Scientist: What surface does this nanobody cover on its target, the head-tail adaptor protein from Actinomadura?

The target is: MGNPVGAVMGLLAATLGPDSLTVIQPGPTDAHGDPAGPDARALVAGCQVQPAGSTENNDSGDTVTTRMRVYAPAYAPVTATSRIEWNTLPWDVEGEPQVWPGPTGAPHHMEFVIVRTTG

The starting binder is: QVQLQESGGGLVQAGGSLRLSCTASGRTFIPGAMGWFRQAPGKEREFVATVNFSGSYTDYADSVKGRFTISRDNAKNTVYLQMNSLKPEDTAVYYCAAVVFYIDSTSPPEEYWGQGTQVTVSS

The two are predicted to dock like this:
């Protein structure tokens, strides 16, 4: 007999916005570091993605690094080694995702930056 | 199908230690956040501890802070609860819970629960 649905979700299931993203976990590697299985892809809804700045690298004047800040439910399976698909484009997670409390009584949320370099 | 199975419960004297384990089994899912809850006789089920997917965030009920430690091993889909300095008040059935994400699916995540393992702390 299970408990009422949402007990853990009630603690960690902040809904922050209308964005969905695909979280990609790297597949396993063998003792030599070569791929030994497929990446795992999971859909995370309830996110909000906001601009966090962009920079242009000056070596050729045509390379741009774009950063987006992501707010996500704290239960989401995101780590510093995860990759993200959002807006049909691939992004890398920059740094360690951080979990923050919501307002009193509200579920916790996760915050991290994703980056993409074009050019 | 996802199943959660707890183990490691038992009878222990006050001041002793136990380590609970909970393994999520199945092949098409990722357990996101995981946690432990407990229910003593005549009481409501209460939160004990939670850990996020990476292990970077943990939280505990005030009654167990400093005595219990939650951790996880994602290679084994297993969450642990190390319980030290046990008190008779910790006597309860301990339940594991997880938020499960389905791989390559648009299904929303779901919360799964184990059947529980009894911990009894004698004075």
């Amino acid at each position: 007999m299970g408990n009422p649905v949402g007990a853990v979700m009630g603690l960690l299931a902040a809904t922050l916005g209308p964005d969905s993203l695909t979280v990609i976990q790297p597949g396993p590697t063998d003792a030599h570091g070569d791929p030994a299985g497929p990446d795992a892809r999971a859909l995370v809804a309830g996110c909000q993605v906001q601009p966090a700045g962009s920079t242009e690298n000056n070596d050729s004047g045509d390379t741009v690094t774009t950063r987006m800040r992501v707010y996500a439910p704290a239960y989401a399976p995101v780590t510093a080694t995860s990759r993200i698909e959002w807006n049909t484009l691939p992004w890398d997670v920059e740094g360690e995702p951080q979990v923050w409390p919501g307002p009193t009584g509200a579920p916790h949320h996760m915050e991290f930056v994703i980056v993409r370099t074009t050019g | 199908q996802v199943q959660l199975q707890e183990s490691g419960g038992g009878l222990v004297q006050a001041g002793g230690s136990l380590r609970l384990s909970c393994t999520a089994s199945g092949r098409t899912f990722i357990p996101g956040a995981m946690g432990w809850f407990r229910q003593a006789p005549g009481k409501e089920r209460e939160f004990v501890a939670t850990v996020n997917f990476s292990g970077s965030y943990t939280d505990y009920a005030d009654s167990v802070k400093g005595r219990f430690t939650i951790s996880r091993d994602n290679a084994k889909n297993t969450v642990y609860l190390q319980m030290n300095s046990l008190k008779p008040e910790d006597t309860a059935v301990y339940y594991c819970a997880a938020v499960v994400f389905y791989i390559d699916s648009t299904s929303p995540p779901e919360e799964y629960w184990g059947q529980g393992t009894q911990v009894t702390v004698s004075s």

Colleague: It covers a largely hydrophobic N-terminal helix and neighbouring loops and strands. All structures and binding changes here are computed rather than measured. Numbering is sequential along each chain, not by antibody convention. Each round edits the reference, the best design so far.

Scientist: What do Ser54Tyr in CDR2 and Phe101Ile in CDR3 do together?

Colleague: They are predicted to be very damaging. Binder Ser54 hydrogen-bonds to target Glu96, while Phe101 lies against target Val44, Tyr75 and Pro77. The variant has no reliable pose, and either edit could be responsible.

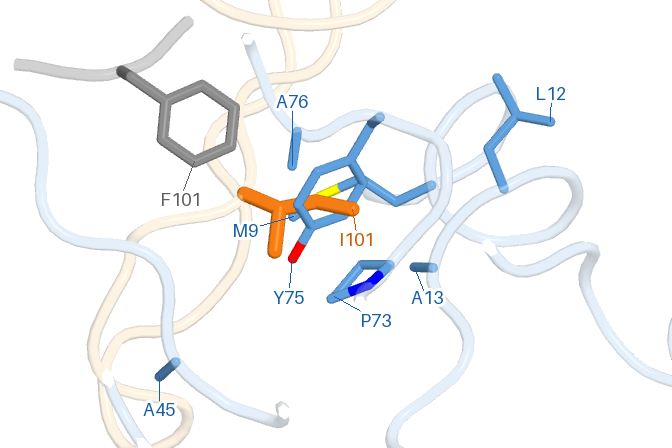
Phe101Ile is overlaid on the earlier pose near target Tyr75, with the old side chain gray, the new orange and target residues blue. Only one of the repeated predictions is pictured each time, with dashes for its possible hydrogen bonds; only those that persist from model to model count as bonds in the text.

Scientist: And Glu111Leu in CDR3?

Colleague: It scores far below the reference. The glutamate hydrogen-bonds to the target backbone from Gly6 to Met9. Leucine's side chain cannot, which may explain why no convincing pose emerges.

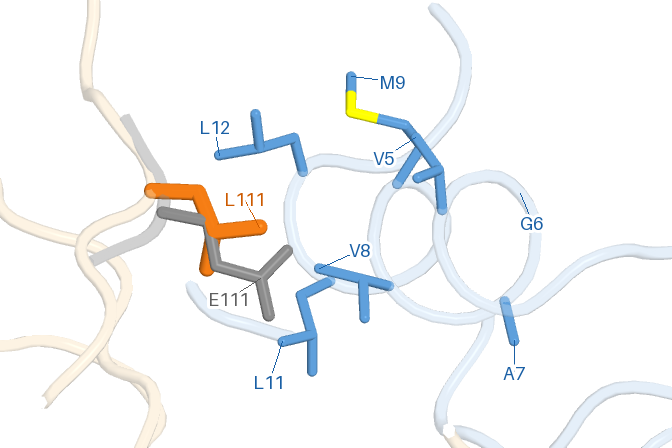
Glu111Leu is shown beside target Gly6 through Met9.

Scientist: What about Phe53Trp in CDR2?

Colleague: The modelled interaction gets much weaker. Phenylalanine rests against target Gln25, Pro77 and Thr79. With tryptophan the binder's placement is uncertain, perhaps because the larger ring does not fit.

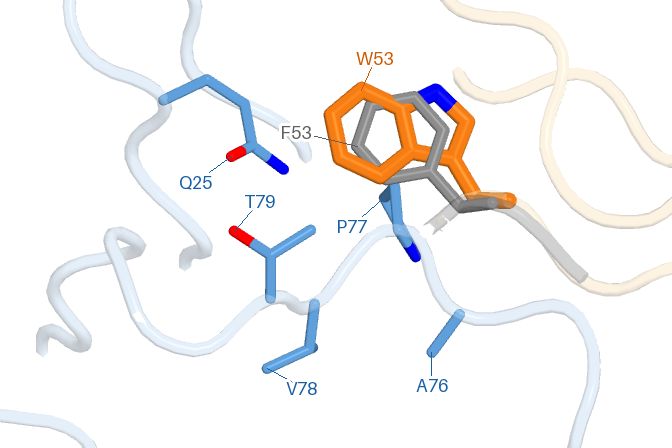
Phe53Trp appears with target Gln25, Pro77 and Thr79.

Scientist: How does Ser105Val in CDR3 fare?

Colleague: It is predicted to diminish binding. Serine grazes target Leu43, whereas valine contacts target Arg41 and Ala42. However, binder Asp104 loses its backbone hydrogen bond with Arg41, which may outweigh the added packing.

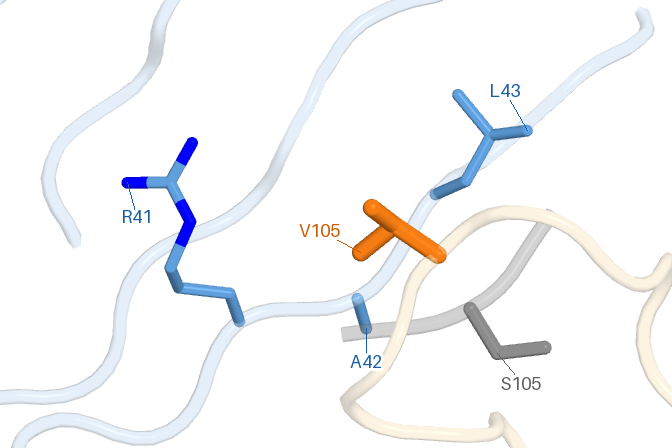
Ser105Val is drawn with target Arg41, Ala42 and Leu43.

Scientist: And Ser54Thr?

Colleague: It is predicted to be tolerated, scoring about level. Threonine still touches target Thr79 but loses the hydrogen bond to Glu96, while binder Tyr57 gains contact with target Leu12, possibly compensating. The starting design remains the reference.

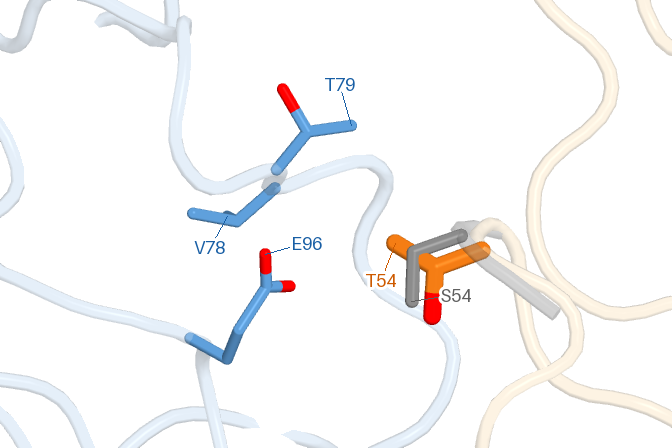
Ser54Thr is shown near target Thr79 and Glu96.

Scientist: What happens with Pro31Ala in CDR1 and Thr50Leu in CDR2?

Colleague: The pair is predicted to boost binding, and both enter the reference. Position 31 has no consistent target contact either way. Thr50 only brushes target Leu12, whereas leucine nestles against Leu11 and Leu12. Hydrophobic packing is a plausible reason, though neither edit is tested alone.

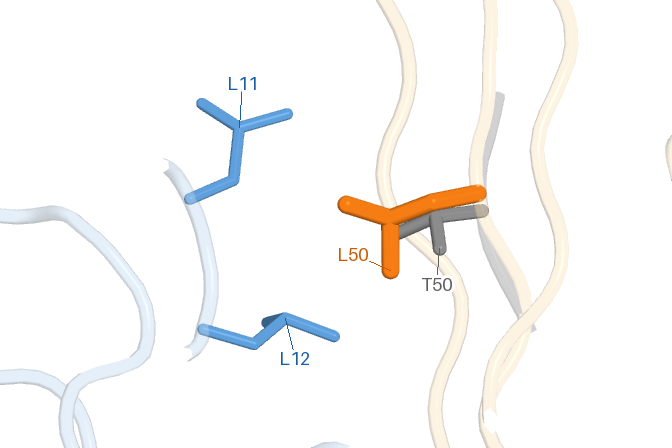
Thr50Leu appears beside target Leu11 and Leu12.

Scientist: What does Phe101Tyr do?

Colleague: It scores above the reference and is kept. The ring retains target Val44, Tyr75, Ala76 and Pro77 but leaves Ala42. The pose shifts: binder Leu50 reaches target Tyr75 and binder Ser56 hydrogen-bonds to target Glu96, while binder Ala33 loses its backbone bond with Tyr75. The benefit may come from this resettling rather than any contact of the new hydroxyl.

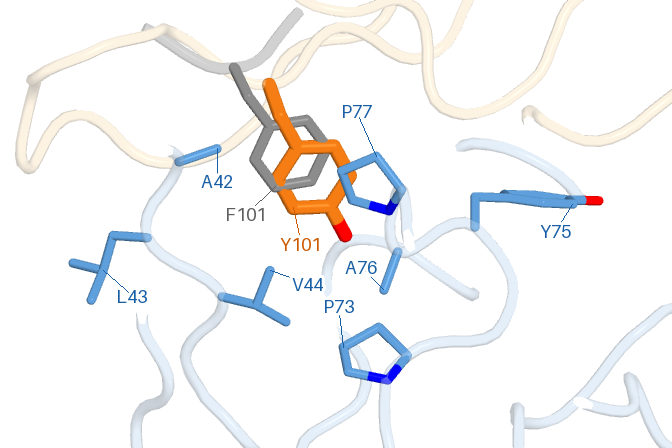
Phe101Tyr is drawn among target Val44, Tyr75, Ala76 and Pro77.

Scientist: And Ser56Tyr in CDR2 with Glu111Arg?

Colleague: The modelled interaction gets stronger, so both carry forward. Tyrosine lies against target Glu96 without serine's hydrogen bond. Arginine keeps the bond to the target's Met9 backbone and packs against Met9 and Leu12 instead of Val8 and Met9, while binder Phe47 picks up Val8. Arginine's long chain and polar tip may suit this helix, but the credit cannot be divided.

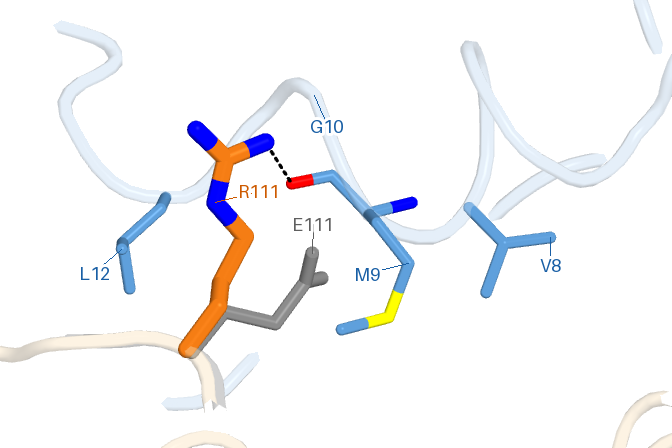
Glu111Arg is shown with target Val8, Met9 and Leu12.

Scientist: What about Tyr56His with Ala98Ile in CDR3?

Colleague: They score far below the reference. Tyr56 contacts target Glu96, and Ala98 scarcely reaches target Met9. The variant cannot be placed reliably. Isoleucine might crowd the base of CDR3, though histidine could also contribute.

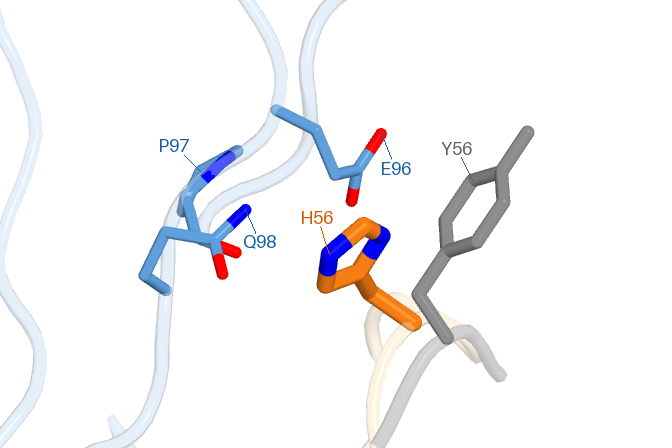
Tyr56His is overlaid on the earlier pose near target Glu96, Pro97 and Gln98.

Scientist: And Ala98Ser alone?

Colleague: It is predicted to be severely damaging, leaving no dependable pose. Alanine's marginal target contact does not explain this. Perhaps the binder needs a small nonpolar residue here to support its loop.

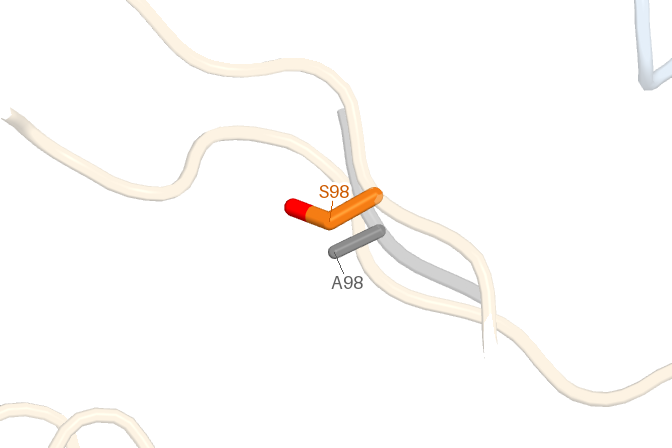
Ala98Ser is shown with no target residue close enough to draw.

Scientist: How do Tyr56Ser and Tyr101Phe fare?

Colleague: The modelled interaction gets far weaker. Tyr56 meets target Glu96 and Tyr101 the patch around target Tyr75, and without them no clear pose emerges. Both restored residues worked in earlier models alongside Glu111, so the value of Arg111 may depend on one or both tyrosines.

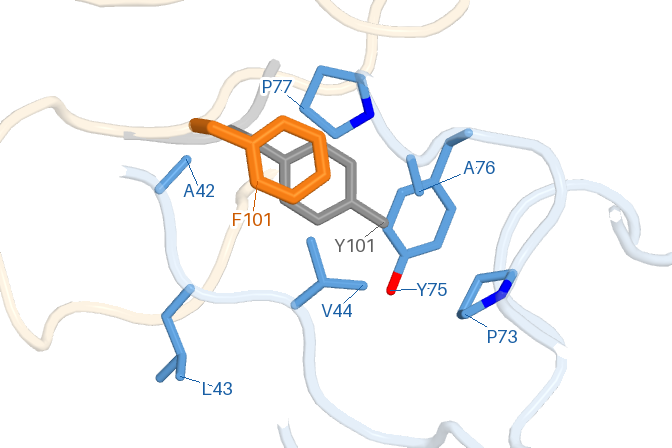
Tyr101Phe appears with target Val44, Tyr75 and Pro77.

Scientist: What of Ile103Phe and Asp104Glu in CDR3?

Colleague: They score below the reference. Position 103 still touches target Ala40, and 104 keeps its backbone bond with target Arg41. Both side chains grow, but the contacts do not explain the decline.

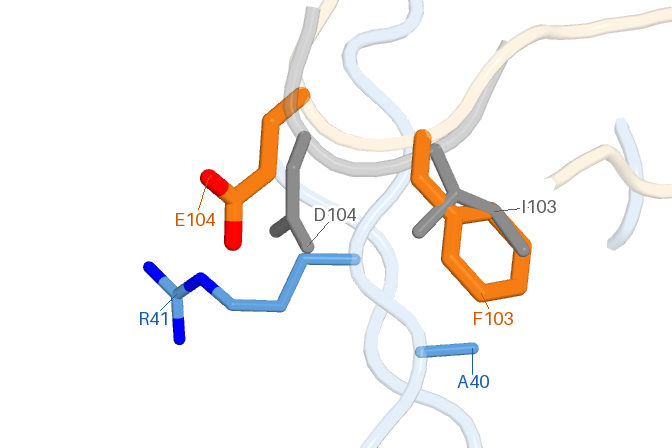
Ile103Phe and Asp104Glu are drawn beside target Ala40 and Arg41.

Scientist: And Phe53Asp with Ser54Lys?

Colleague: They are predicted to diminish binding sharply. Phe53 covers target Pro77 and Thr79, and Ser54 bonds to target Glu96, but the variant has no trustworthy pose. Lysine could in principle pair with Glu96, yet losing the ring or burying new charges may cost more.

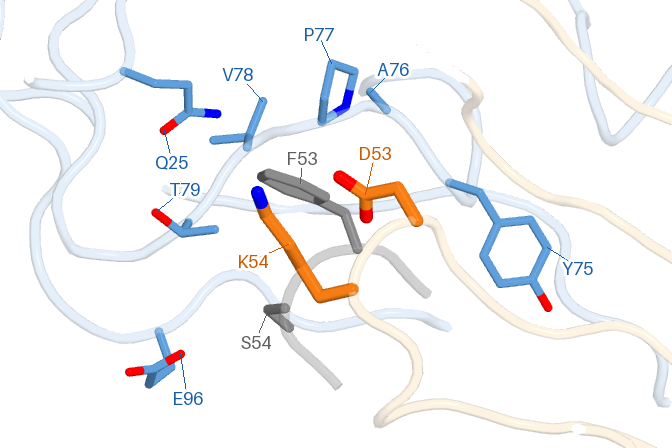
Phe53Asp and Ser54Lys are shown near target Gln25, Pro77, Thr79 and Glu96.

Scientist: What does Val99Ala in the binder's CDR3 do?

Colleague: It scores far below the reference. Valine bridges target Leu12 and Tyr75. Alanine is probably too short to fill that space, and the binder's position becomes uncertain.

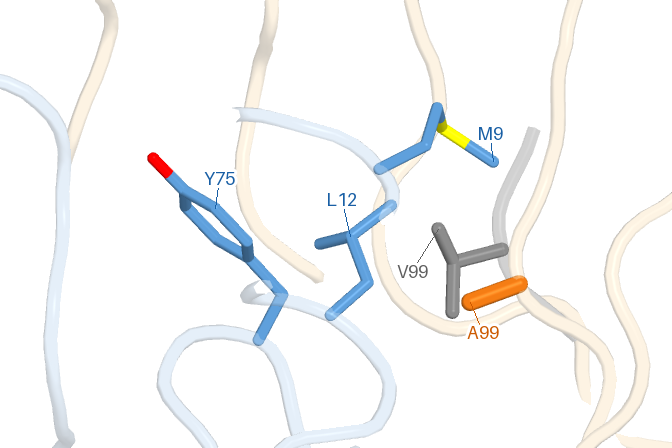
Val99Ala appears with target Met9, Leu12 and Tyr75.

Scientist: And Tyr101Leu with Asp104Leu?

Colleague: The pair is predicted to be very damaging. Leu101 retains target Tyr75 and Pro77 but loses Val44 and Ala76. Leu104 keeps the backbone bond to target Arg41 and adds packing there. Losing the broad ring is a plausible cause, though the edits are not separated.

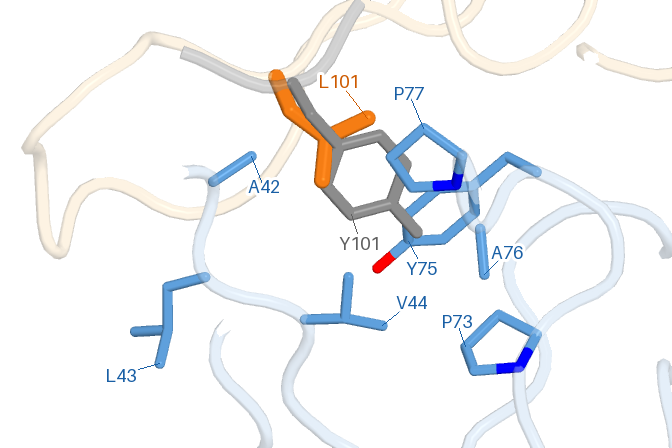
Tyr101Leu is drawn among target Val44, Tyr75, Ala76 and Pro77.

Scientist: Which design comes out best overall?

Colleague: The one carrying Pro31Ala, Thr50Leu, Ser56Tyr, Phe101Tyr and Glu111Arg. It scores far above the start, with a confidently predicted interface.

Its sequence is: QVQLQESGGGLVQAGGSLRLSCTASGRTFIAGAMGWFRQAPGKEREFVALVNFSGYYTDYADSVKGRFTISRDNAKNTVYLQMNSLKPEDTAVYYCAAVVYYIDSTSPPERYWGQGTQVTVSS

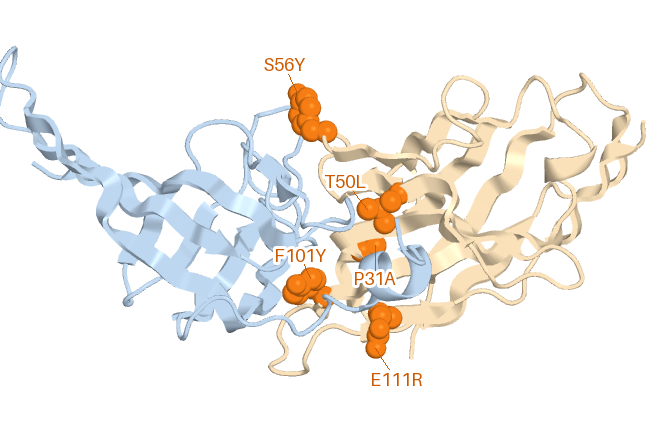
The final complex shows the target pale blue, the binder pale orange and the changed side chains as orange spheres.

Scientist: So what does this target want from a binder?

Colleague: The predictions favor hydrophobic coverage of its helix and its loop from Tyr75 to Thr79. On the binder, that means phenylalanine at 53, valine at 99 and an aromatic ring at 101, preferably tyrosine. Position 111 appears to need a side chain that hydrogen-bonds to the helix backbone, and the backbone at 104 should stay paired with target Arg41. Binder Leu50 is favored together with Ala31, and Arg111 together with Tyr56 and Tyr101.

They also favor keeping a small polar residue at 54 and alanine at 98. They argue against enlarging 53, charging 53 and 54 together, shrinking 99, enlarging 103 and 104 together, and placing valine at 105 or leucine at 111. Aliphatic replacements at 101 look risky too, though they appear only in paired edits.